# Building a small helical binder for a DUF465 domain-containing protein

The target is a DUF465 domain-containing protein from Polyangiaceae, and the binder is an 87-residue helical minibinder. The structures and binding outcomes described here were all computed; none was measured in a laboratory.

Target sequence: MTKQVQLSQGAESGADRLSEVEALHRSLDARIQELARRVYLTPAEQIEVADLKKQKLKLKDEIHALRMGSS

Starting binder: SREERLRAADRLRRRIRRVLERKFPDSDDARRVLRLVDEIYEAGVAGDRRRFVEKRDELFDVLDRNRDLALEANRAGIFDFLEDVWN

Here is the predicted structure of the unmutated complex.
């Protein structure tokens, strides 16, 4: 369920959205690194890591679009 | 630096090729992944983000339909390769 709070609290500024997306990217990166520190991952956990890495790259697309949209 | 990232990406590209050719010698999907990896690297060298994204998404489509290949490509560093090409 999508939270209304992301859509409504104020003007949607590019700087605010960019900051939010960058924070999400850092959060995904930290989770990936936590999993990477483990000695062993099950095949299911390895698939989860691959999915997290894909999500992180998609956030990078959004960061790029937000930066290019301001120019 | 960009040069250092592309050099690292090139090393990973060669590792990915060695791993996938060894583990999937008769796979059309593996050959397609390796061709896409080459095209992605070339897009990064050219600074062509549109082509990079296009070819990366084609790569994701192959990996989404071939789970064993996706697992081994991840272990060989394909996502680190993608980040090194365009970070």
């Amino acid at each position: 369920m999508t939270k209304q709070v992301q859509l409504s609290q104020g003007a949607e500024s590019g700087a605010d959205r960019l900051s939010e997306v960058e924070a999400l990217h850092r959060s995904l990166d930290a989770r990936i690194q936590e999993l990477a520190r483990r000695v062993y991952l099950t095949p299911a956990e390895q698939i989860e890591v691959a999915d997290l890495k894909k999500q992180k790259l998609k956030l990078k697309d959004e960061i790029h679009a937000l930066r290019m949209g301001s120019s | 630096s960009r040069e250092e990232r592309l050099r690292a990406a090139d090393r990973l590209r060669r590792r990915i090729r060695r791993v996938l050719e060894r583990k999937f010698p008769d796979s059309d999907d593996a050959r397609r992944v390796l061709r896409l990896v080459d095209e992605i690297y070339e897009a990064g060298v050219a600074g062509d983000r549109r082509r990079f994204v296009e070819k990366r998404d084609e790569l994701f489509d192959v990996l989404d339909r071939n789970r064993d290949l996706a697992l081994e490509a991840n272990r060989a560093g394909i996502f680190d390769f993608l980040e090194d090409v365009w970070n």

The starting design was modelled against a helical stretch of the target running roughly from Gln46 to His64, a surface rich in lysines but with exposed Leu57, Ile47 and Ala50 and the acidic Asp51 and Asp61. From the binder's helix 3, Arg49 and Arg56 paired with target Asp61, Phe60 lay against Lys54, and Asp64 formed a salt bridge with Lys54. Helix 4 supplied Arg67 against Ile47, Leu71 against Gln46, and Asn74 hydrogen-bonded to Lys53. Helix 5 brought Phe79 over Ala50, Lys53, Lys54 and Leu57, with Leu82 on Leu57 and Glu83 paired with Lys56. Every edit below is to the binder, and each is compared with the best design so far.

1. The first step was Arg67Gln/Leu82Tyr. In the starting design, Arg67 on helix 4 packed against target Ile47, and Leu82 on helix 5 packed against target Leu57. Predicted affinity was far higher, and both edits were carried forward. Gln67 kept its contact with Ile47, while Tyr82 held Leu57 and added packing and a hydrogen bond to Asp61. A plausible reason is that tyrosine offers both an aromatic face and a polar group, though the two edits were not separated.

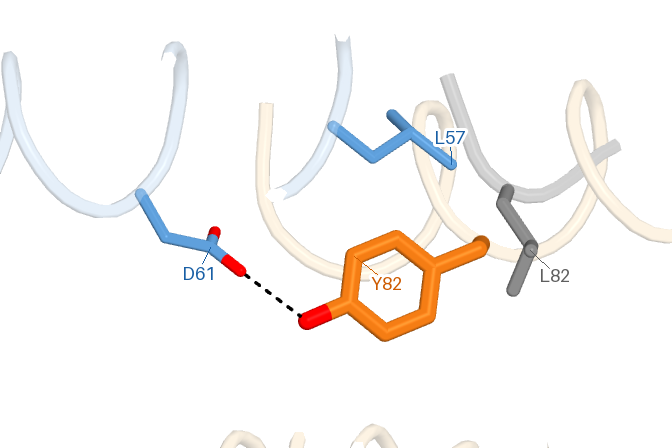
Leu82Tyr, with the old side chain in gray, the new one in orange and the target's Leu57 and Asp61 in blue. The close-ups each come from a single predicted structure, whose polar contacts are dashed; a bond that most other predictions lack is treated as absent in the text.

2. Next came Phe52Leu/Asn74Val. Phe52, on helix 3, made only slight contact with target Asp61; Asn74, on helix 4, hydrogen-bonded to target Lys53. The pair scored far below the best design so far and was dropped. The model gave no dependable placement, so new contacts cannot be read. Valine's side chain cannot hydrogen-bond to Lys53 as asparagine's did, which may have contributed, but the edits came together.

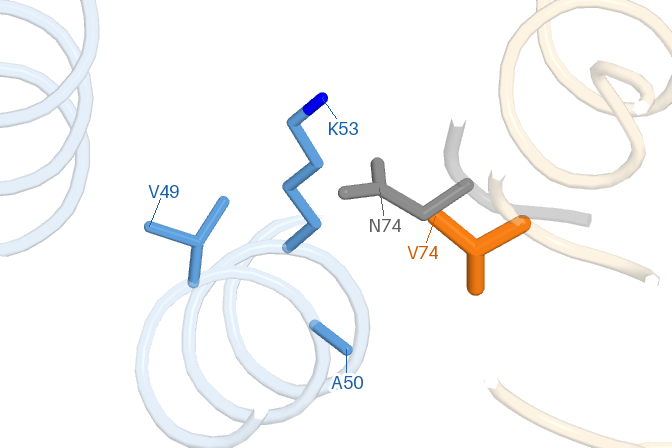
Asn74Val, shown with the target's Val49, Ala50 and Lys53.

3. Step 3 was Phe60Trp/Phe79Asn. Phe60 packed on target Lys54, Leu57 and Lys58, and Phe79 on Ala50, Lys53, Lys54 and Leu57. This combination was predicted to impair binding severely, and the earlier design was kept. Trp60 held all three of its contacts. Asn79 kept Lys53 and hydrogen-bonded to the backbone of Ala50, but lost Lys54 and Leu57. Gln67 also came away from Ile47, although Asp80 gained a salt bridge with Lys53. The smaller, polar asparagine probably covers this patch less well, but the blame cannot be assigned to one edit.

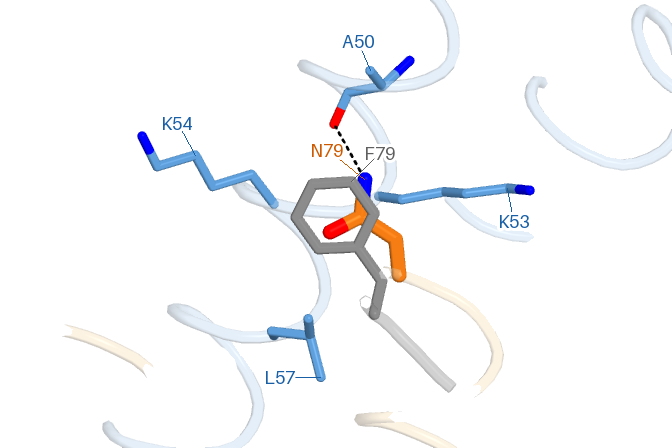
Phe79Asn, shown with the target's Ala50, Lys53, Lys54 and Leu57.

4. Arg49Asn/Tyr82Leu followed. Arg49 formed a salt bridge with target Asp61 and packed on His64; Tyr82 packed on Leu57 and Asp61 and hydrogen-bonded to Asp61. Predicted affinity was far lower, so neither edit stayed. No reliable arrangement emerged to show the new contacts. Both replacements remove a group that had engaged Asp61, a likely but unproven cause.

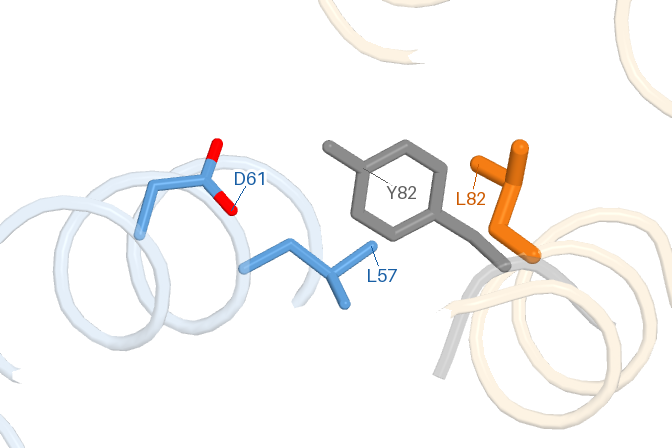
Tyr82Leu, shown with the target's Leu57 and Asp61.

5. A single edit, Phe79Tyr, came next. Phe79 on helix 5 packed across target Ala50, Lys53, Lys54 and Leu57. The variant scored far below the best design so far, which remained in place. Its modelled position was too uncertain to interpret. Since tyrosine differs from phenylalanine only by a hydroxyl, that added polar group may be poorly tolerated here.

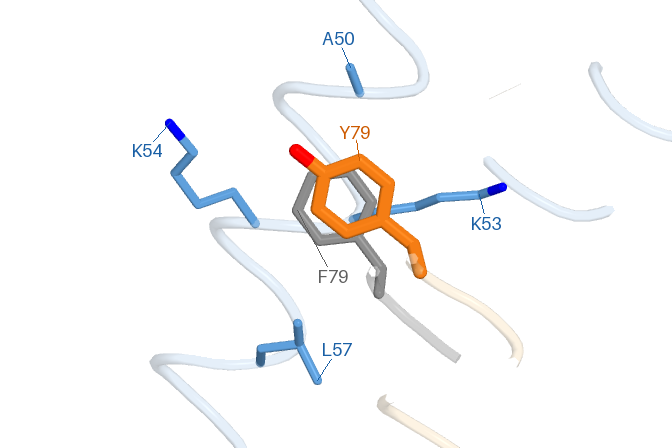
Phe79Tyr, shown with the target's Ala50, Lys53, Lys54 and Leu57.

6. The same kind of change, Phe52Tyr, was then made on helix 3, where Phe52 had only a slight contact with target Asp61. Here the edit was predicted to improve binding, and it was carried forward. Tyr52 made just a slight contact with Leu57 instead. The contacts do not explain the gain.

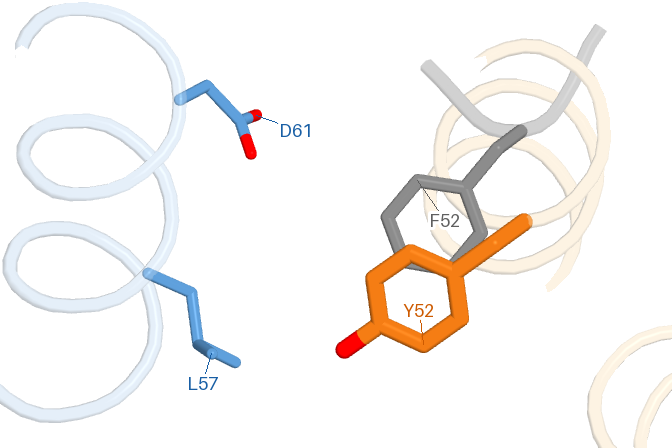
Phe52Tyr, shown with the target's Leu57 and Asp61.

7. Step 7 was Arg49Phe/Phe60Met. Arg49 paired with target Asp61 and packed on His64, while Phe60 packed on Lys54 and Lys58. The result was a lower predicted affinity, and the pair was set aside. Phe49 still packed on His64 but lost the salt bridge, and Met60 kept Lys54 but not Lys58. The backbone of Trp86 gained a hydrogen bond to Lys60, while Arg56 came close to the like-charged Lys58. Losing Arg49's charge beside Asp61 is one likely cost, though not one this pair can isolate.

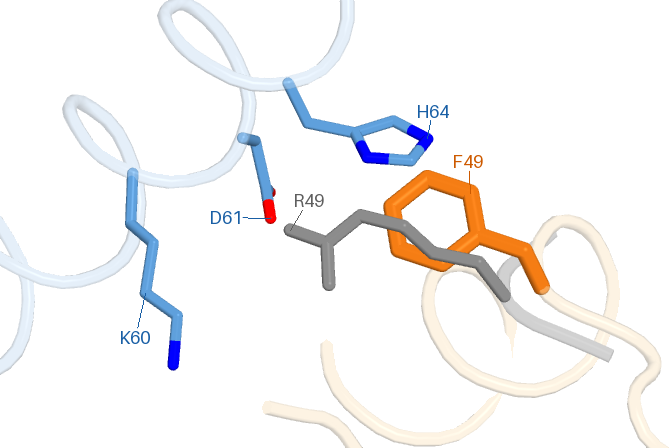
Arg49Phe, shown with the target's Lys60, Asp61 and His64.

8. Phe60Ser tested that helix 3 position alone, where Phe60 packed on target Lys54 and Lys58. The variant scored below the best design so far and was not kept. Ser60 was left with only a slight contact with Lys54. Serine is probably too small to replace the aromatic ring's coverage.

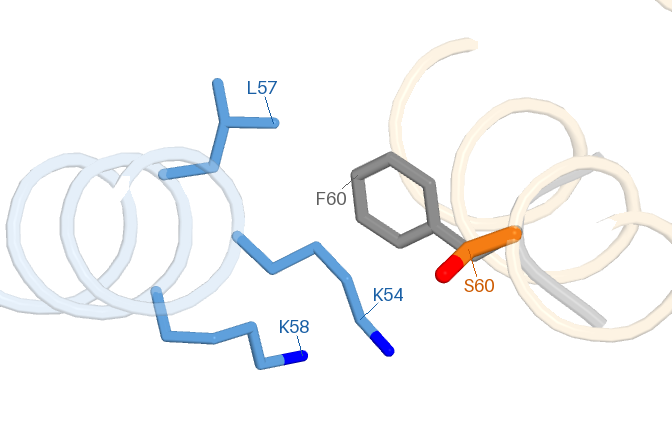
Phe60Ser, shown with the target's Lys54, Leu57 and Lys58.

9. Gln67Arg/Asn87Gln returned position 67 to its starting residue and altered the loop near the binder's end. Gln67 had only a slight contact with target Ile47, and Asn87 a slight one with Lys60. Together the edits were predicted to improve binding, and both were carried forward. Arg67 packed on Ile47 and formed a salt bridge with Asp51; Gln87 hydrogen-bonded to Lys60. The new charge pairing is a plausible contributor, but so is the new hydrogen bond, and neither was tested alone.

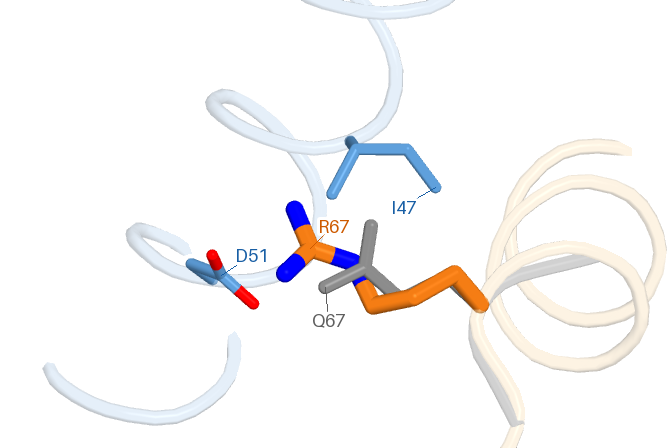
Gln67Arg, shown with the target's Ile47 and Asp51, the old binder laid onto the new pose.

10. The next step was Arg67Gly/Tyr82Glu. Arg67 packed on target Ile47 and paired with Asp51; Tyr82 packed on Leu57 and Asp61, with a hydrogen bond to Asp61. Predicted affinity dropped far below that of the best design so far, which stood unchanged. The model was too unsure of the binder's placement to give new contacts. Glutamate would bring negative charge toward Asp61 and glycine has no side chain to reach Asp51, so either could have hurt.

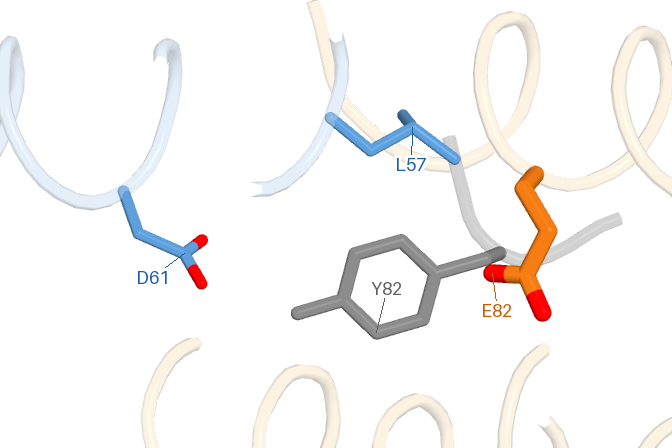
Tyr82Glu, shown with the target's Leu57 and Asp61.

11. Tyr82Met changed that helix 5 position by itself, starting from the same contacts with target Leu57 and Asp61. It was predicted to impair binding severely and was dropped. Met82 still packed on Leu57 but lost both the packing and the hydrogen bond to Asp61. Nearby, Phe79 and Glu83 lost contact with Leu57, and Glu83 paired with Lys56. Methionine's lack of a hydrogen-bonding hydroxyl likely matters here.

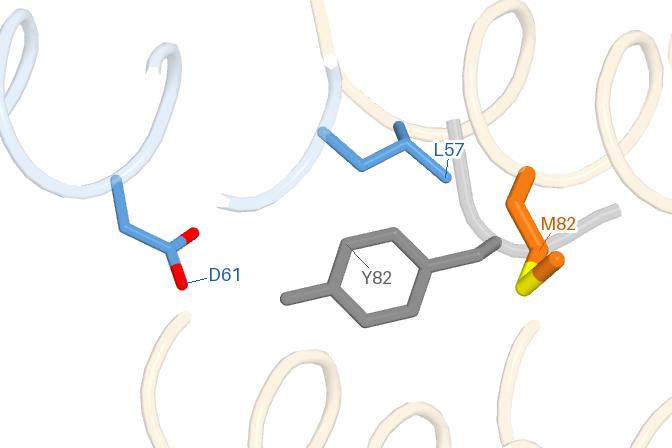
Tyr82Met, shown with the target's Leu57 and Asp61.

12. Asp64Glu/Tyr82Trp came next. Asp64, on helix 3, formed a salt bridge with target Lys54 while sitting near the like-charged Asp51; Tyr82 held Leu57 and Asp61. The pair scored far below the best design so far, and neither edit was retained. With no trustworthy pose, the cause stays open. Both replacements are larger, and may simply fit less well.

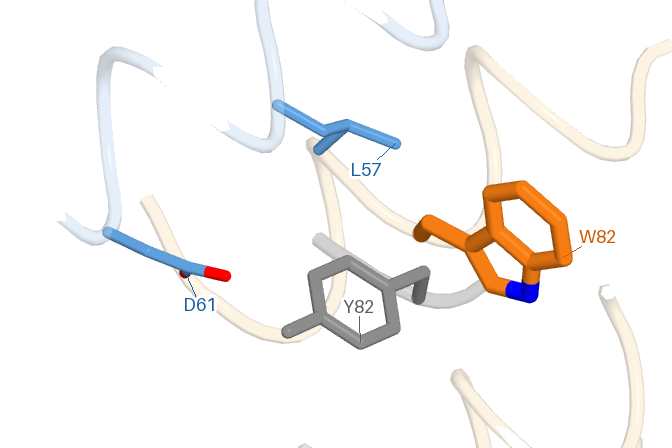
Tyr82Trp, shown with the target's Leu57 and Asp61.

13. Phe79Trp was made alone, at the residue packed on target Ala50, Lys53, Lys54 and Leu57. Predicted affinity was lower, and phenylalanine stayed. Trp79 kept all four contacts, but around it Phe60 lost Leu57, Asn74 lost Ala50, and Arg56 moved its packing from Lys58 to Leu57. The larger ring may have disturbed its neighbors.

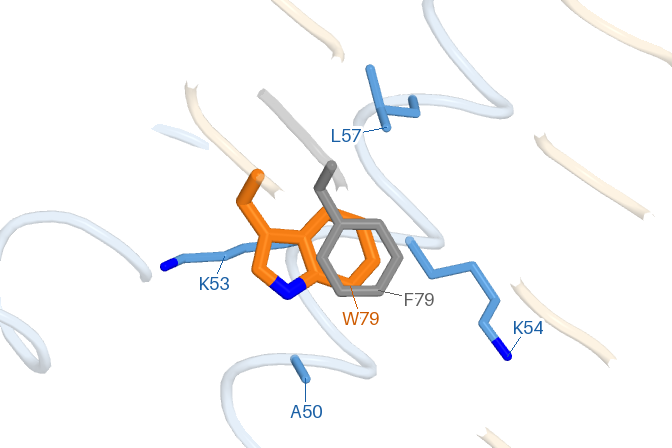
Phe79Trp, shown with the target's Ala50, Lys53, Lys54 and Leu57.

14. Asp64Asn/Arg67Asn neutralized two charged positions. Asp64 paired with target Lys54, and Arg67 with Asp51 while also packing on Ile47. The outcome was a far lower predicted affinity, leaving the earlier design in place. No firm pose was available to compare. Asparagine cannot form either salt bridge, which probably counted against the pair, without showing which loss mattered more.

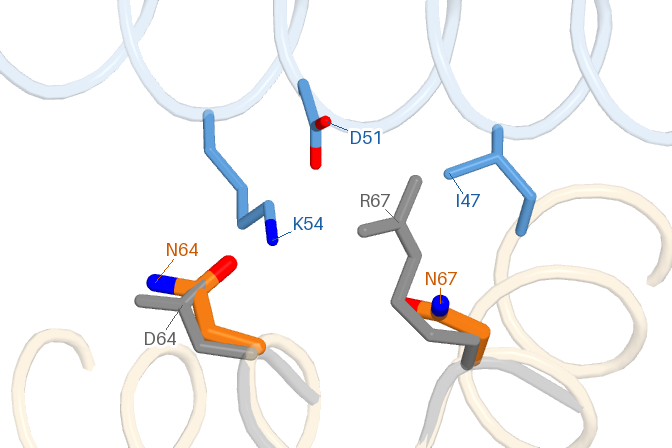
Asp64Asn/Arg67Asn, shown with the target's Ile47, Asp51 and Lys54, the variant laid onto the earlier design's pose.

15. Step 15 was Phe60Glu/Gln87Trp. Phe60 packed on target Lys54, Leu57 and Lys58, and Gln87 hydrogen-bonded to Lys60. Binding was predicted to be severely impaired, and the edits were discarded. Glu60 packed only on Lys54, without a salt bridge, and Trp87 made slight contact with Lys60. Asn74 lost its contacts with Ala50 and Lys53, though Asp57 gained a salt bridge with Lys58. Losing the aromatic ring at 60 is a likely factor, but the tryptophan may share the blame.

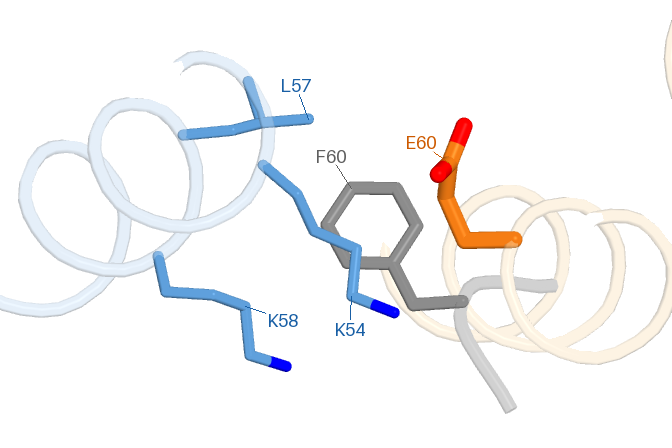
Phe60Glu, shown with the target's Lys54, Leu57 and Lys58.

16. Arg67Ser/Asn74Ser put small side chains at two helix 4 positions. Arg67 packed on target Ile47 and paired with Asp51; Asn74 packed on Ala50 and hydrogen-bonded to Lys53. The variant scored far below the best design so far and went no further. Ser67 had no lasting contact with the target, and Ser74 only a slight one with Ala50. Serine's small size probably explains the lost reach, though not each edit's share of the effect.

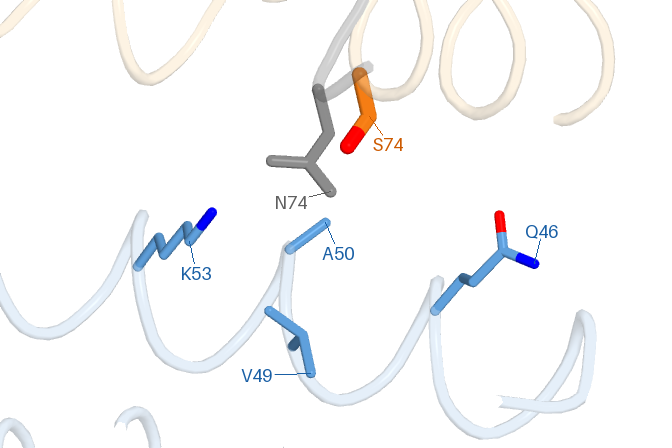
Asn74Ser, shown with the target's Gln46, Val49, Ala50 and Lys53.

17. Phe60Trp, seen earlier as part of a pair, was now made alone. Phe60 packed on target Lys54, Leu57 and Lys58. Predicted affinity was lower, so phenylalanine was kept. Trp60 preserved all three contacts, and the backbone of Trp86 gained a hydrogen bond to Lys60, but Arg49 lost its hydrogen bond to His64 and Arg56 traded Lys58 for Leu57. The bulkier ring may have shifted these neighbors.

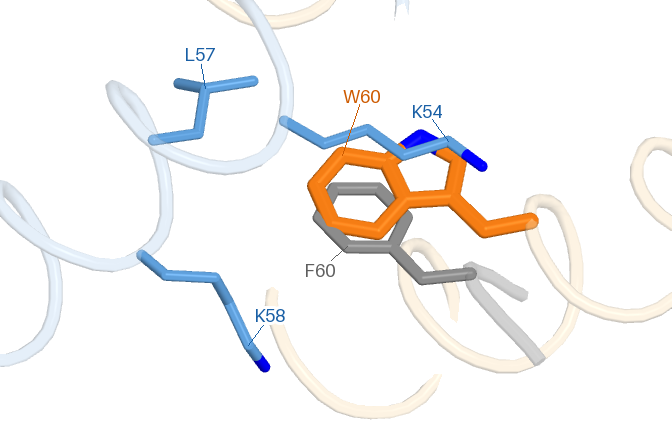
Phe60Trp, shown with the target's Lys54, Leu57 and Lys58.

18. The last step was Arg56Phe/Ala70Val. Arg56, on helix 3, packed on target Lys58 and formed a salt bridge with Asp61; Ala70, on helix 4, had no lasting target contact. Predicted affinity was far lower, and neither edit was adopted. Phe56 packed on Leu57 and Lys58 but could not pair with Asp61, and Phe60 lost its contacts with those same two residues. Val70 added only a slight contact with Ala50. The missing positive charge is a likely cause, with valine's part unknown.

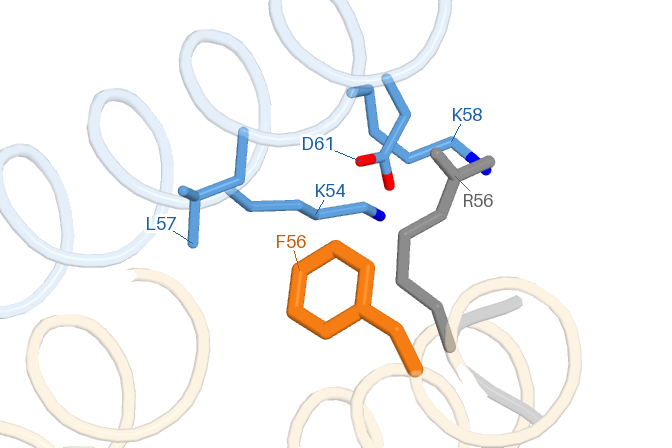
Arg56Phe, shown with the target's Lys54, Leu57, Lys58 and Asp61.

The overall best is the design reached at step 9. It differs from the start by Phe52Tyr/Leu82Tyr/Asn87Gln, with Arg67 back in place, and its predicted affinity is far higher than the starting design's.

Final binder: SREERLRAADRLRRRIRRVLERKFPDSDDARRVLRLVDEIYEAGVAGDRRRYVEKRDELFDVLDRNRDLALEANRAGIFDFYEDVWQ

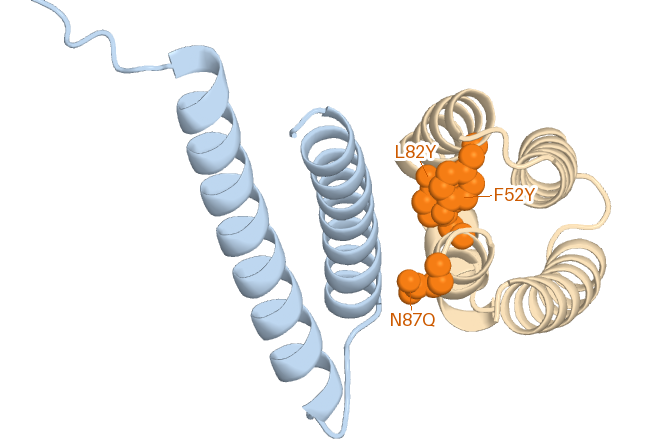
The whole final complex, with the target in pale blue, the binder in pale orange and the side chains that differ from the start as orange spheres.

**What this target wants from a binder**

The predictions favor aromatic residues over the target's Leu57 and the lysines around it, but they are particular about which ones. Phenylalanine suits positions 60 and 79: tryptophan alone scored lower at both, serine alone lowered the prediction at 60, and tyrosine alone lowered it sharply at 79. Keeping the listed contacts was not enough, since both tryptophans did so. At 82, tyrosine is favored for meeting Leu57 and Asp61 together. Methionine alone was much worse, and leucine, glutamate and tryptophan fared badly in pairs.

Charge should complement the target. Arginines at 49 and 56 face Asp61, Asp64 faces Lys54, and Arg67 faces Asp51. Edits removing these charges generally scored lower, but always alongside another edit. Position 67 is the least clear: glutamine arrived there in one improved pair and left in another, while glycine, asparagine and serine appeared only in much weaker pairs.

Asn74 appears useful for its hydrogen bond to Lys53, and Gln87 for its bond to Lys60, again on evidence from paired edits. Tyrosine at 52 helped on its own, for reasons the contacts do not reveal. The predictions therefore advise against shrinking the aromatic residues, enlarging them without checking their neighbors, or giving up charges that face an opposite charge on the target.